# Nanobody variants against a Vibrio acetyltransferase

The surface covered by this nanobody combined hydrophobic side chains on beta strands, polar and acidic loops, and the edge of a helical region. It belonged to the Vibrio [ribosomal protein uS5]-alanine N-acetyltransferase.

Target sequence: MERLSTPQQVFEQDGDIILRTAEPTDGQLISDYFIANRAHLKQWEPRREDAFFSESGWTQRLIKLNELHRMGLGYYLIIIDSESGEMLGTVSFSNISRFPFHACNLGYSLGENAQGRGVMTRALKMAVNYMFNIQNIHRIMAGYMPRNQRSEAVLNRLGFKREGFAEDYLLIDGRWEDHNLTSLINPNWKES

Starting nanobody: EVQLVESGGGLVQPGGSLRLSCAASGFTFSVFYMGWFRQAPGQEREFVAAIQKSSSYTDYSDSAEGRFTISRDNAKNTVYLQMNSLKPEDTGVYFCARALSFSRVERGAVWGQGTQVTVSS

Predicted starting complex, target first:
């Protein structure tokens, strides 16, 4: 098939949730998610400029993110409740590196009203499967702030293993925050 | 519970016009993408048009561009397809779709039963 070497768009379903590639037309959906969850996410995320909370700002960001996906340089995915159509969270892969590293970084967020339903674990299983089995990535890396017990629990359930500690790793909500560093290794990685 | 009911199909001469309607119930209409597909006898179902929740963005197949207009009325839970300058190749069953994706309307879609459009002299 002509596009076998081109990264495919993601559209996966597990029961009542969909994990899919964000599209440029999702500007309002995504900006509404971040507006509604601004207070909930504040302590876990970098400070954002005003455009991050607007439809037009997200539309412009999504055009760029869609180009990165097409190029295999980054994947920005969203989680949707298939019954209500509500956006529940985000899953992103960045810093994609090929030979000899074959690795990337995982980021994710979950809305306040989506807690307690197993949503992030279910979504990350689908996302990891895509990265390991479609994109043939060997290593997915994820960091979390030590006090972020929800994030730690999700990563543990998915089998991520701690590899280190990074002092003042990310500028979160105006402060440089320490992170625990973890990774997940693809048991089925194939040299092509 | 989720229902999509198409209407407005019929027999029309080439060059004529039809307006299709799709009445939606059993879900929160205003939060979904909506689309239209069509299927000619012996052919696969093909994309015609899609519309975003806010009506700000629409997309059309090459054959529909410039002749068809998709619109929606969120207060009436209805999506429309205005079809102008109809041609015999537009003949087929037209399906309304509730979609979770703008670019991949068919993925995870809920479909109506369809309405027949026939363009012939």
């Amino acid at each position: 098939m002509e596009r076998l070497s081109t990264p495919q768009q993601v559209f996966e379903q597990d029961g009542d949730i969909i994990l899919r590639t964000a599209e440029p037309t999702d500007g309002q959906l995504i900006s509404d998610y971040f507006i509604a969850n601004r207070a909930h996410l504040k302590q876990w995320e970098p400070r954002r400029e005003d455009a991050f909370f607007s439809e037009s700002g997200w539309t412009q960001r999504l055009i760029k993110l869609n180009e990165l996906h097409r190029m295999g340089l980054g994947y920005y995915l969203i989680i949707i409740d298939s019954e209500s159509g509500e956006m529940l969270g985000t899953v992103s892969f960045s810093n994609i590196s090929r030979f000899p590293f074959h690795a990337c970084n995982l980021g994710y967020s979950l809305g306040e009203n989506a807690q307690g339903r197993g949503v992030m674990t279910r979504a990350l299983k689908m996302a990891v499967n895509y990265m390991f089995n479609i994109q043939n990535i060997h290593r997915i890396m994820a960091g979390y702030m030590p006090r972020n017990q929800r994030s730690e629990a999700v990563l543990n359930r998915l089998g991520f293993k701690r590899e280190g500690f990074a002092e003042d790793y990310l500028l979160i909500d105006g402060r440089w925050e320490d992170h625990n560093l973890t990774s997940l290794i693809n048991p089925n990685w194939k040299e092509s | 519970e989720v229902q999509l009911v198409e209407s407005g199909g019929g027999l029309v001469q080439p060059g004529g016009s039809l307006r299709l309607s799709c009445a939606a119930s059993g879900f929160t209409f205003s939060v979904f993408y909506m689309g239209w597909f069509r299927q000619a006898p012996g052919q696969e179902r093909e994309f015609v048009a899609a519309i975003q929740k806010s009506s700000s963005y629409t997309d059309y197949s090459d054959s529909a561009e410039g002749r068809f207009t998709i619109s929606r009325d969120n207060a009436k839970n209805t999506v429309y397809l205005q079809m102008n300058s109809l041609k015999p190749e537009d003949t087929g069953v037209y399906f309304c779709a509730r979609a979770l994706s703008f670019s991949r309307v068919e993925r995870g879609a809920v479909w109506g039963q369809g309405t027949q459009v026939t363009v012939s002299s």

Residues are numbered sequentially along each chain, without an antibody numbering scheme. All structures and outcomes here were predicted by a model, and none was checked in the laboratory.

At the start, the binder's CDR3 loop ran from the target's Phe11, Ile18 and Arg20 across to Glu23 and Thr25. CDR1 met the target's Asp26, Ser84 and Gly85, while CDR2 also reached Thr25. Each design was made from the best one so far, called the parent, and compared with it. Replacements were carried forward only when the design came out ahead.

1. R107F gave a predicted loss. In the parent, Arg107 of CDR3 lay against the target's Phe11 and hydrogen-bonded to its backbone. Phenylalanine cannot donate that bond, which may have mattered, although the model could not place the variant reliably.

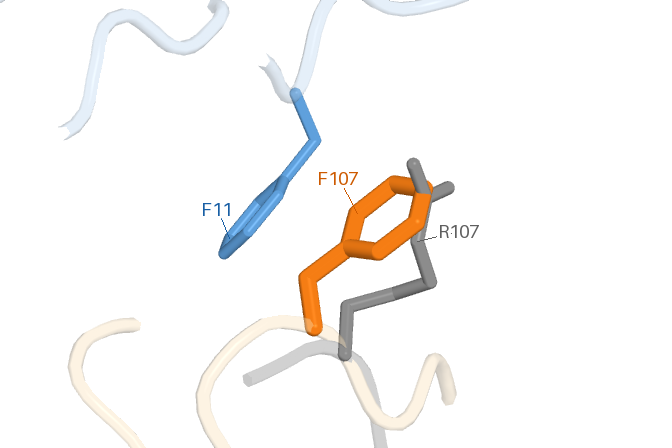
R107F beside the target's Phe11, overlaid on the parent's pose, with the old side chain gray, the new one orange and target residues blue. The close-ups each come from a single predicted structure, whose polar contacts are dashed; the text counts only contacts that most of the models share.

2. G108F came out behind in the prediction. Gly108 of CDR3 had no consistent contact with the target, and the variant's position was uncertain, so contacts did not explain the result. A large ring may have crowded the loop or restricted its shape.

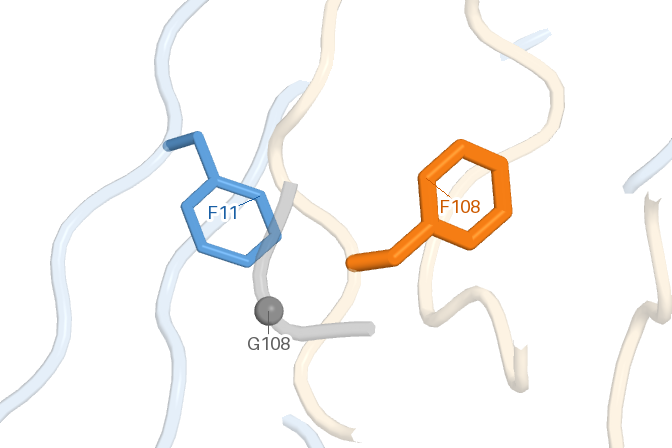
G108F near the target's Phe11.

3. With F32Y, the nanobody was less likely to bind, by the model. Phe32 of CDR1 had rested on the target's loop at Ser84 and Gly85. No dependable arrangement emerged for tyrosine, whose added hydroxyl may have been awkward to accommodate there.

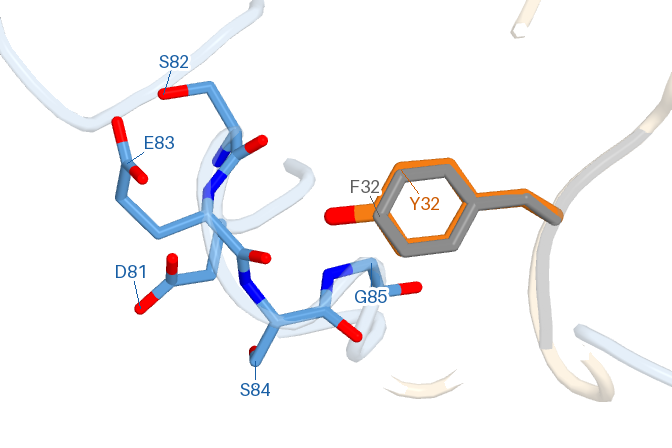
F32Y overlaid on the parent's pose, beside target residues Asp81 through Gly85.

4. S101R led to a predicted loss. Ser101 of CDR3 had fitted against the target's Phe11 and Arg20 and hydrogen-bonded to Glu23. The variant's placement was unresolved, but a long, positive side chain could plausibly have crowded this spot or repelled Arg20.

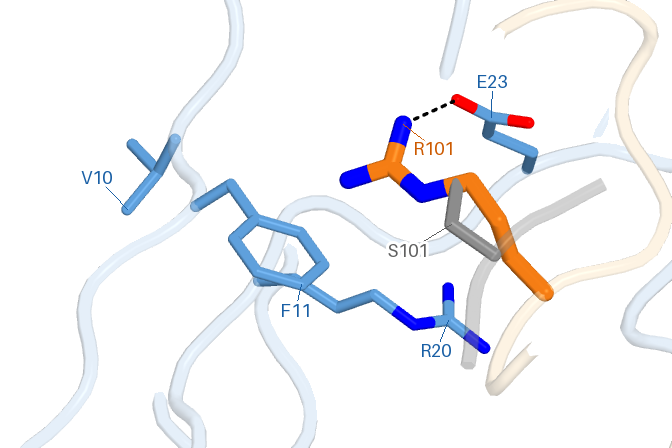
S101R among the target's Val10, Phe11, Arg20 and Glu23.

5. F102Y fell behind the parent in the prediction. Phe102 of CDR3 had leaned on the target's Thr25 while its backbone bonded to Glu23. Tyrosine could in principle do both, and without a trustworthy structure for the variant, the cause remained unclear.

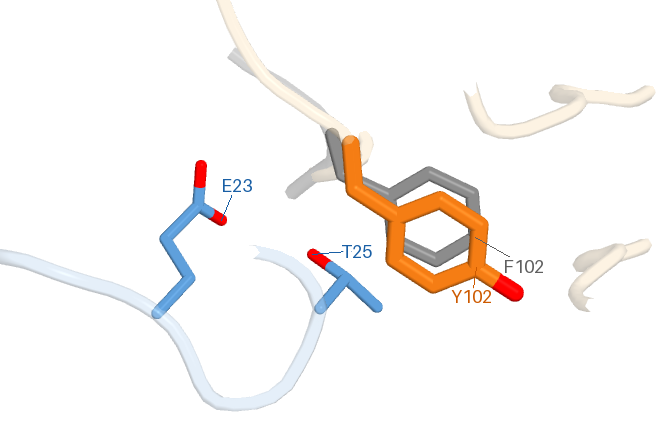
F102Y superimposed on the parent's pose, with the target's Glu23 and Thr25.

6. Y33R+R107V was less likely to bind, by the model. The binder's Tyr33 had hydrogen-bonded to the target's Asp26, and Arg107 to the backbone of the target's Phe11. Arginine might seem a good partner for an aspartate, but the design had no well-defined binding position, and the effects of the two replacements could not be separated.

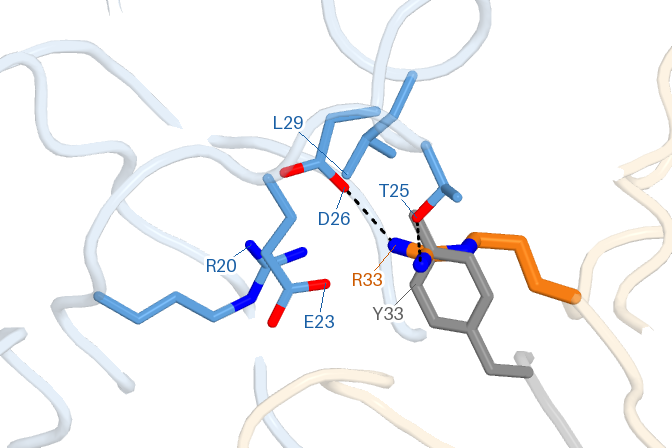
Y33R near the target's Arg20, Glu23, Thr25, Asp26 and Leu29.

7. L100D+R107W produced a predicted loss. Leu100 of CDR3 had nestled against the target's Ile18 and Ser82, a partly hydrophobic setting where a charge would probably be costly. Tryptophan also displaced the arginine that bonded to the target's Phe11. Either could have contributed, and the modelled complex was unreliable.

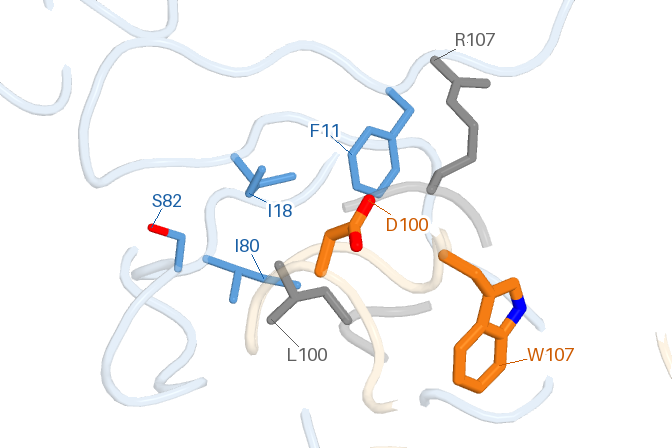
L100D+R107W laid onto the parent's pose, with the target's Phe11, Ile18, Ile80 and Ser82.

8. L100Y came out behind in the prediction. Besides touching the target's Ile18 and Ser82, the binder's Leu100 had made a backbone hydrogen bond to Arg20. The variant could not be placed with confidence. Perhaps the larger, rigid ring did not fit the space that leucine filled.

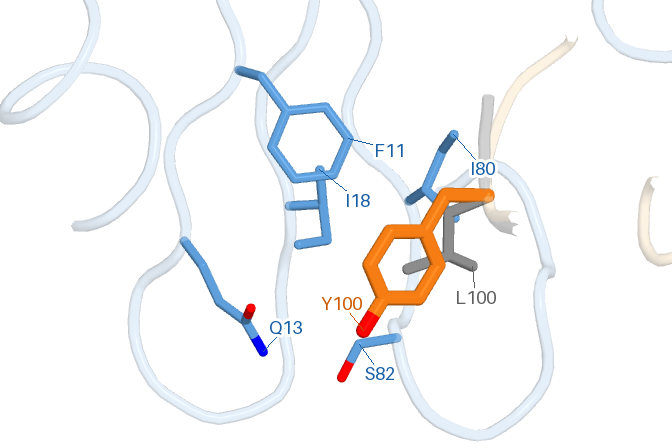
L100Y overlaid on the parent's pose, among the target's Phe11, Gln13, Ile18, Ile80 and Ser82.

9. For Y33F+L100F, the model predicted a loss. The first replacement removed the binder hydroxyl suited to bonding with the target's Asp26, and the second put a ring where leucine had met the target's Ile18. Both were plausible costs, but neither was isolated, and no convincing complex emerged.

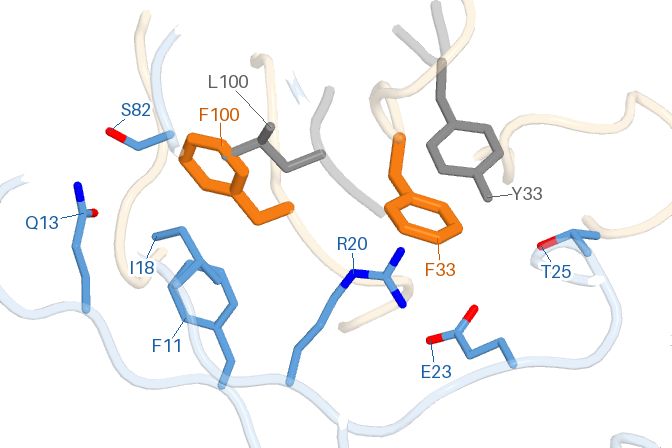
Y33F+L100F with nearby target residues, including Phe11, Ile18, Arg20 and Thr25.

10. K53R gave a predicted gain and became the new parent. Lys53 of CDR2 had only grazed the target's Leu29. Arginine settled against that helix residue and formed a salt bridge with Asp32, probably helped by its longer reach and broad charged tip. Elsewhere, the binder's Phe47, Asp59 and Ser103 picked up contacts with the target's Arg3, while Ser101 lost its hydrogen bond to the target's Glu23.

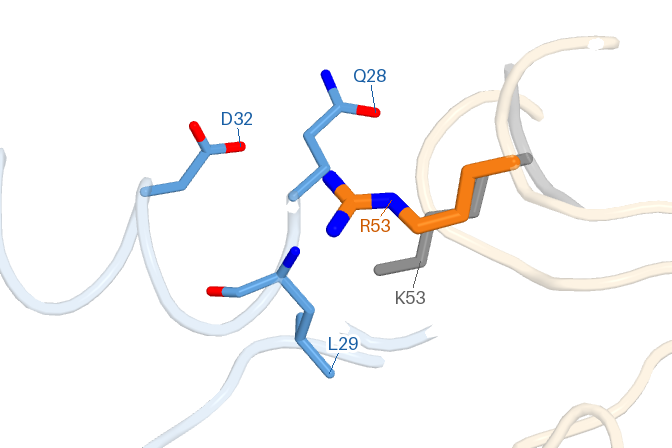
K53R beside the target's Gln28, Leu29 and Asp32.

11. R53H+S103W was far less likely to bind, by the model. Histidine, shorter and mostly neutral, was unlikely to preserve Arg53's salt bridge with the target's Asp32. In CDR3, tryptophan replaced a serine that had bonded to the target's Glu23 and, through its backbone, to Arg3. The variant's position was uncertain, and neither replacement could be blamed alone.

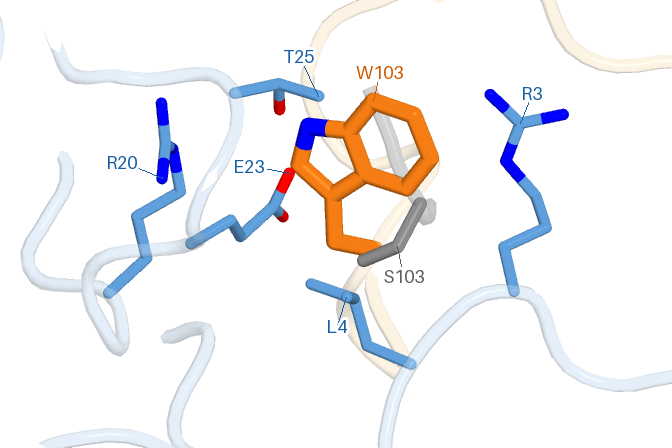
S103W laid onto the parent's pose, with the target's Arg3, Leu4, Arg20, Glu23 and Thr25.

12. V31N came out ahead in the prediction and was kept alongside K53R. Val31 of CDR1 had scarcely reached the target's Ser84, whereas asparagine hydrogen-bonded to its backbone and lay against Gly85. An amide probably suited this loop's exposed backbone better than a hydrocarbon did. The binder's Arg98 also gained a bond to the backbone of the target's Ser82, although the recently acquired contacts with Arg3 disappeared.

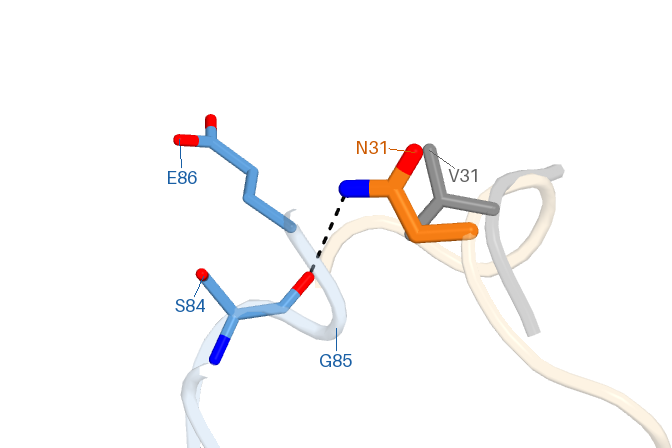
V31N next to the target's Ser84, Gly85 and Glu86.

13. F32Y, tried on this newer parent, brought a predicted loss. Tyrosine kept phenylalanine's contacts with the target's Ser84 and Gly85 and added hydrogen bonds to the backbone from Ser82 through Gly85. Those contacts did not explain the outcome. Burying the hydroxyl may have cost more than its bonds repaid, which would also fit design 3.

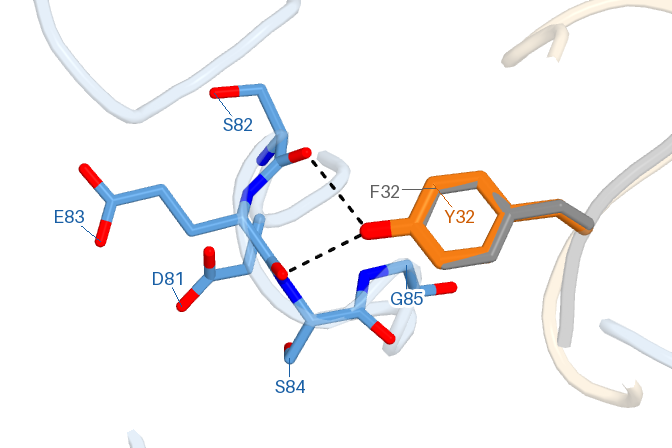
F32Y alongside target residues Asp81 through Gly85.

14. F32S+S54T resulted in a large predicted loss. Serine at binder position 32 lost the ring's hold on the target's Ser84 and Gly85, while position 54 in CDR2 only brushed the target's Gln28, before and after. The nanobody shifted: Asn31 lost its loop contacts, Gln52 traded its hydrogen bond to the target's Thr25 for simple packing, and Arg98 gained a bond to the backbone of the target's Glu83. The missing ring seemed the likelier cause, though it was not tested alone.

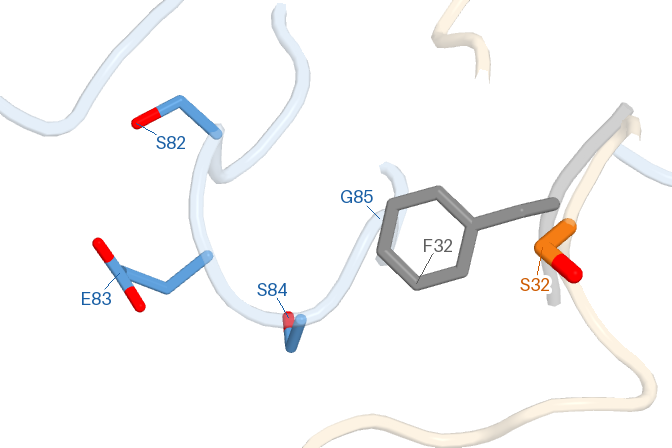
F32S beside target residues Ser82 through Gly85.

15. Y57F+L100G finished far behind in the prediction. Tyr57 of CDR2 had touched the target's Thr25, and Leu100 in this parent had met the target's Phe11, Ile18 and Ser82. Glycine would leave that space empty and loosen CDR3, but the model offered no reliable structure, and losing the tyrosine hydroxyl may also have mattered.

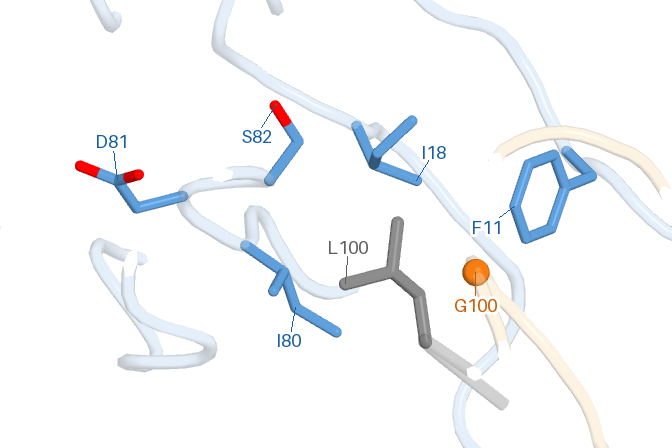
L100G superimposed on the parent's pose, with the target's Phe11, Ile18, Ile80, Asp81 and Ser82.

16. F102I+S103N made binding less likely, by the model. Both CDR3 positions switched their backbone hydrogen bonds from the target's Glu23 to Arg3. Isoleucine still touched Thr25, while asparagine rested against Glu23 without serine's side-chain bond. The loss might have reflected the smaller surface at position 102 or too little new packing at 103 to offset that bond.

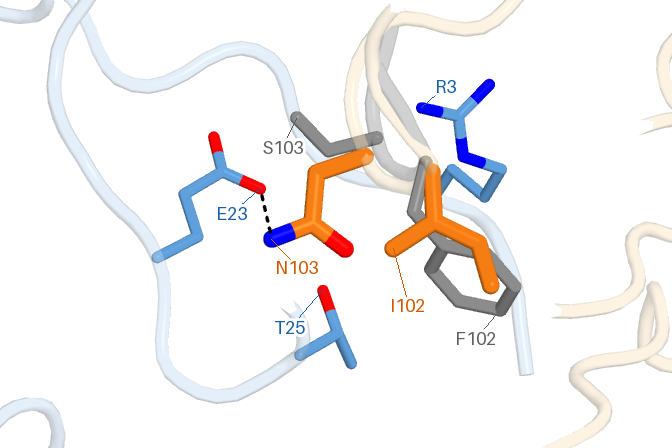
F102I+S103N with the target's Arg3, Glu23 and Thr25.

17. Q52N+S103Y delivered a large predicted gain, and both replacements were kept. Asn52 of CDR2 preserved glutamine's hydrogen bond to the backbone of the target's Thr25. Tyr103 gave up serine's bonds to the target's Glu23, but spread across Leu4, Glu23 and Thr25 and bonded through its backbone to Arg3. The binder's Phe47 regained the target's Arg3, and Arg53 and Ser54 engaged the target's Gln28, while Arg98 lost its bond to the target's Ser82. Tyrosine's broader packing was an appealing explanation, but the shorter Asn52 may also have drawn CDR2 closer, so the credit belonged to the pair.

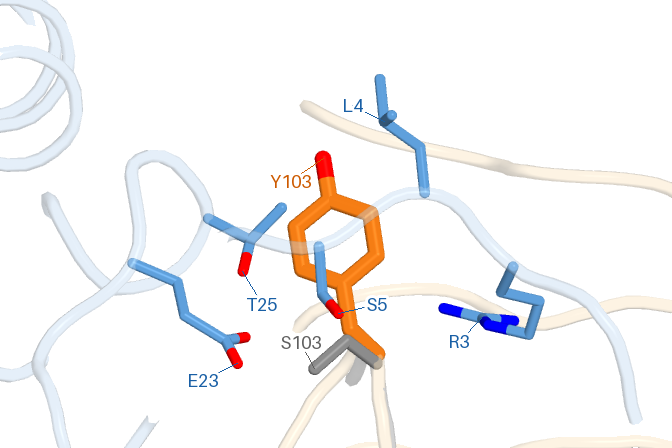
S103Y among the target's Arg3, Leu4, Ser5, Glu23 and Thr25.

Design 17 was the best overall, carrying V31N+Q52N+K53R+S103Y. It came out far ahead of the start in the prediction, with a confidently modelled interface.

Final nanobody: EVQLVESGGGLVQPGGSLRLSCAASGFTFSNFYMGWFRQAPGQEREFVAAINRSSSYTDYSDSAEGRFTISRDNAKNTVYLQMNSLKPEDTGVYFCARALSFYRVERGAVWGQGTQVTVSS

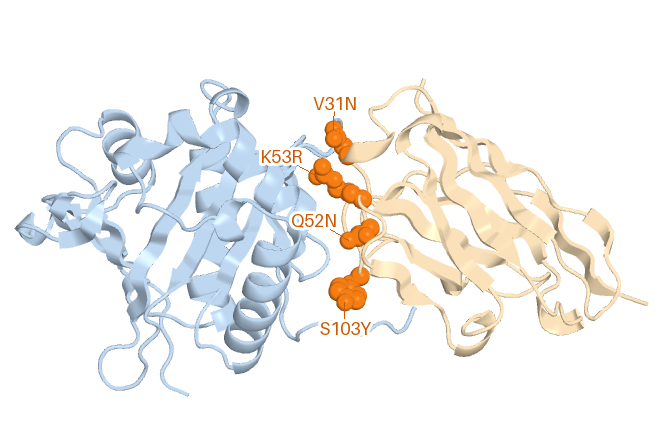
The whole final complex, with the target pale blue, the binder pale orange and side chains that differ from the start as orange spheres.

For this target, the predictions favored a CDR3 that combined close packing with backbone hydrogen bonds. That meant leucine at 100 against the target's Ile18, a small serine at 101 beside Arg20, phenylalanine at 102 on Thr25, and arginine at 107 on Phe11. Tyrosine at 103, reaching the target's Leu4, was favored together with asparagine at 52.

Around that core, the model preferred arginine at 53 for the target's Leu29 and Asp32, and an amide at 31 with a plain aromatic ring at 32 for Ser84 and Gly85. The binder's Tyr33 and Tyr57 held the target's Asp26 and Thr25, respectively, though neither was varied alone. In the final model, its Ser54 and Ser56 also bonded to the target's Glu55, and its Phe37, Phe47 and Asp59 met the target's N-terminal segment.

The predictions argued against adding hydroxyls to the binder's Phe32 or Phe102, putting bulky residues at 101 or 108, and replacing Leu100 or Arg107, although much of the evidence for those last two came from paired replacements. Extra hydrogen bonds alone did not ensure a predicted gain. The favored designs kept the existing hydrophobic contacts and extended the interface around them.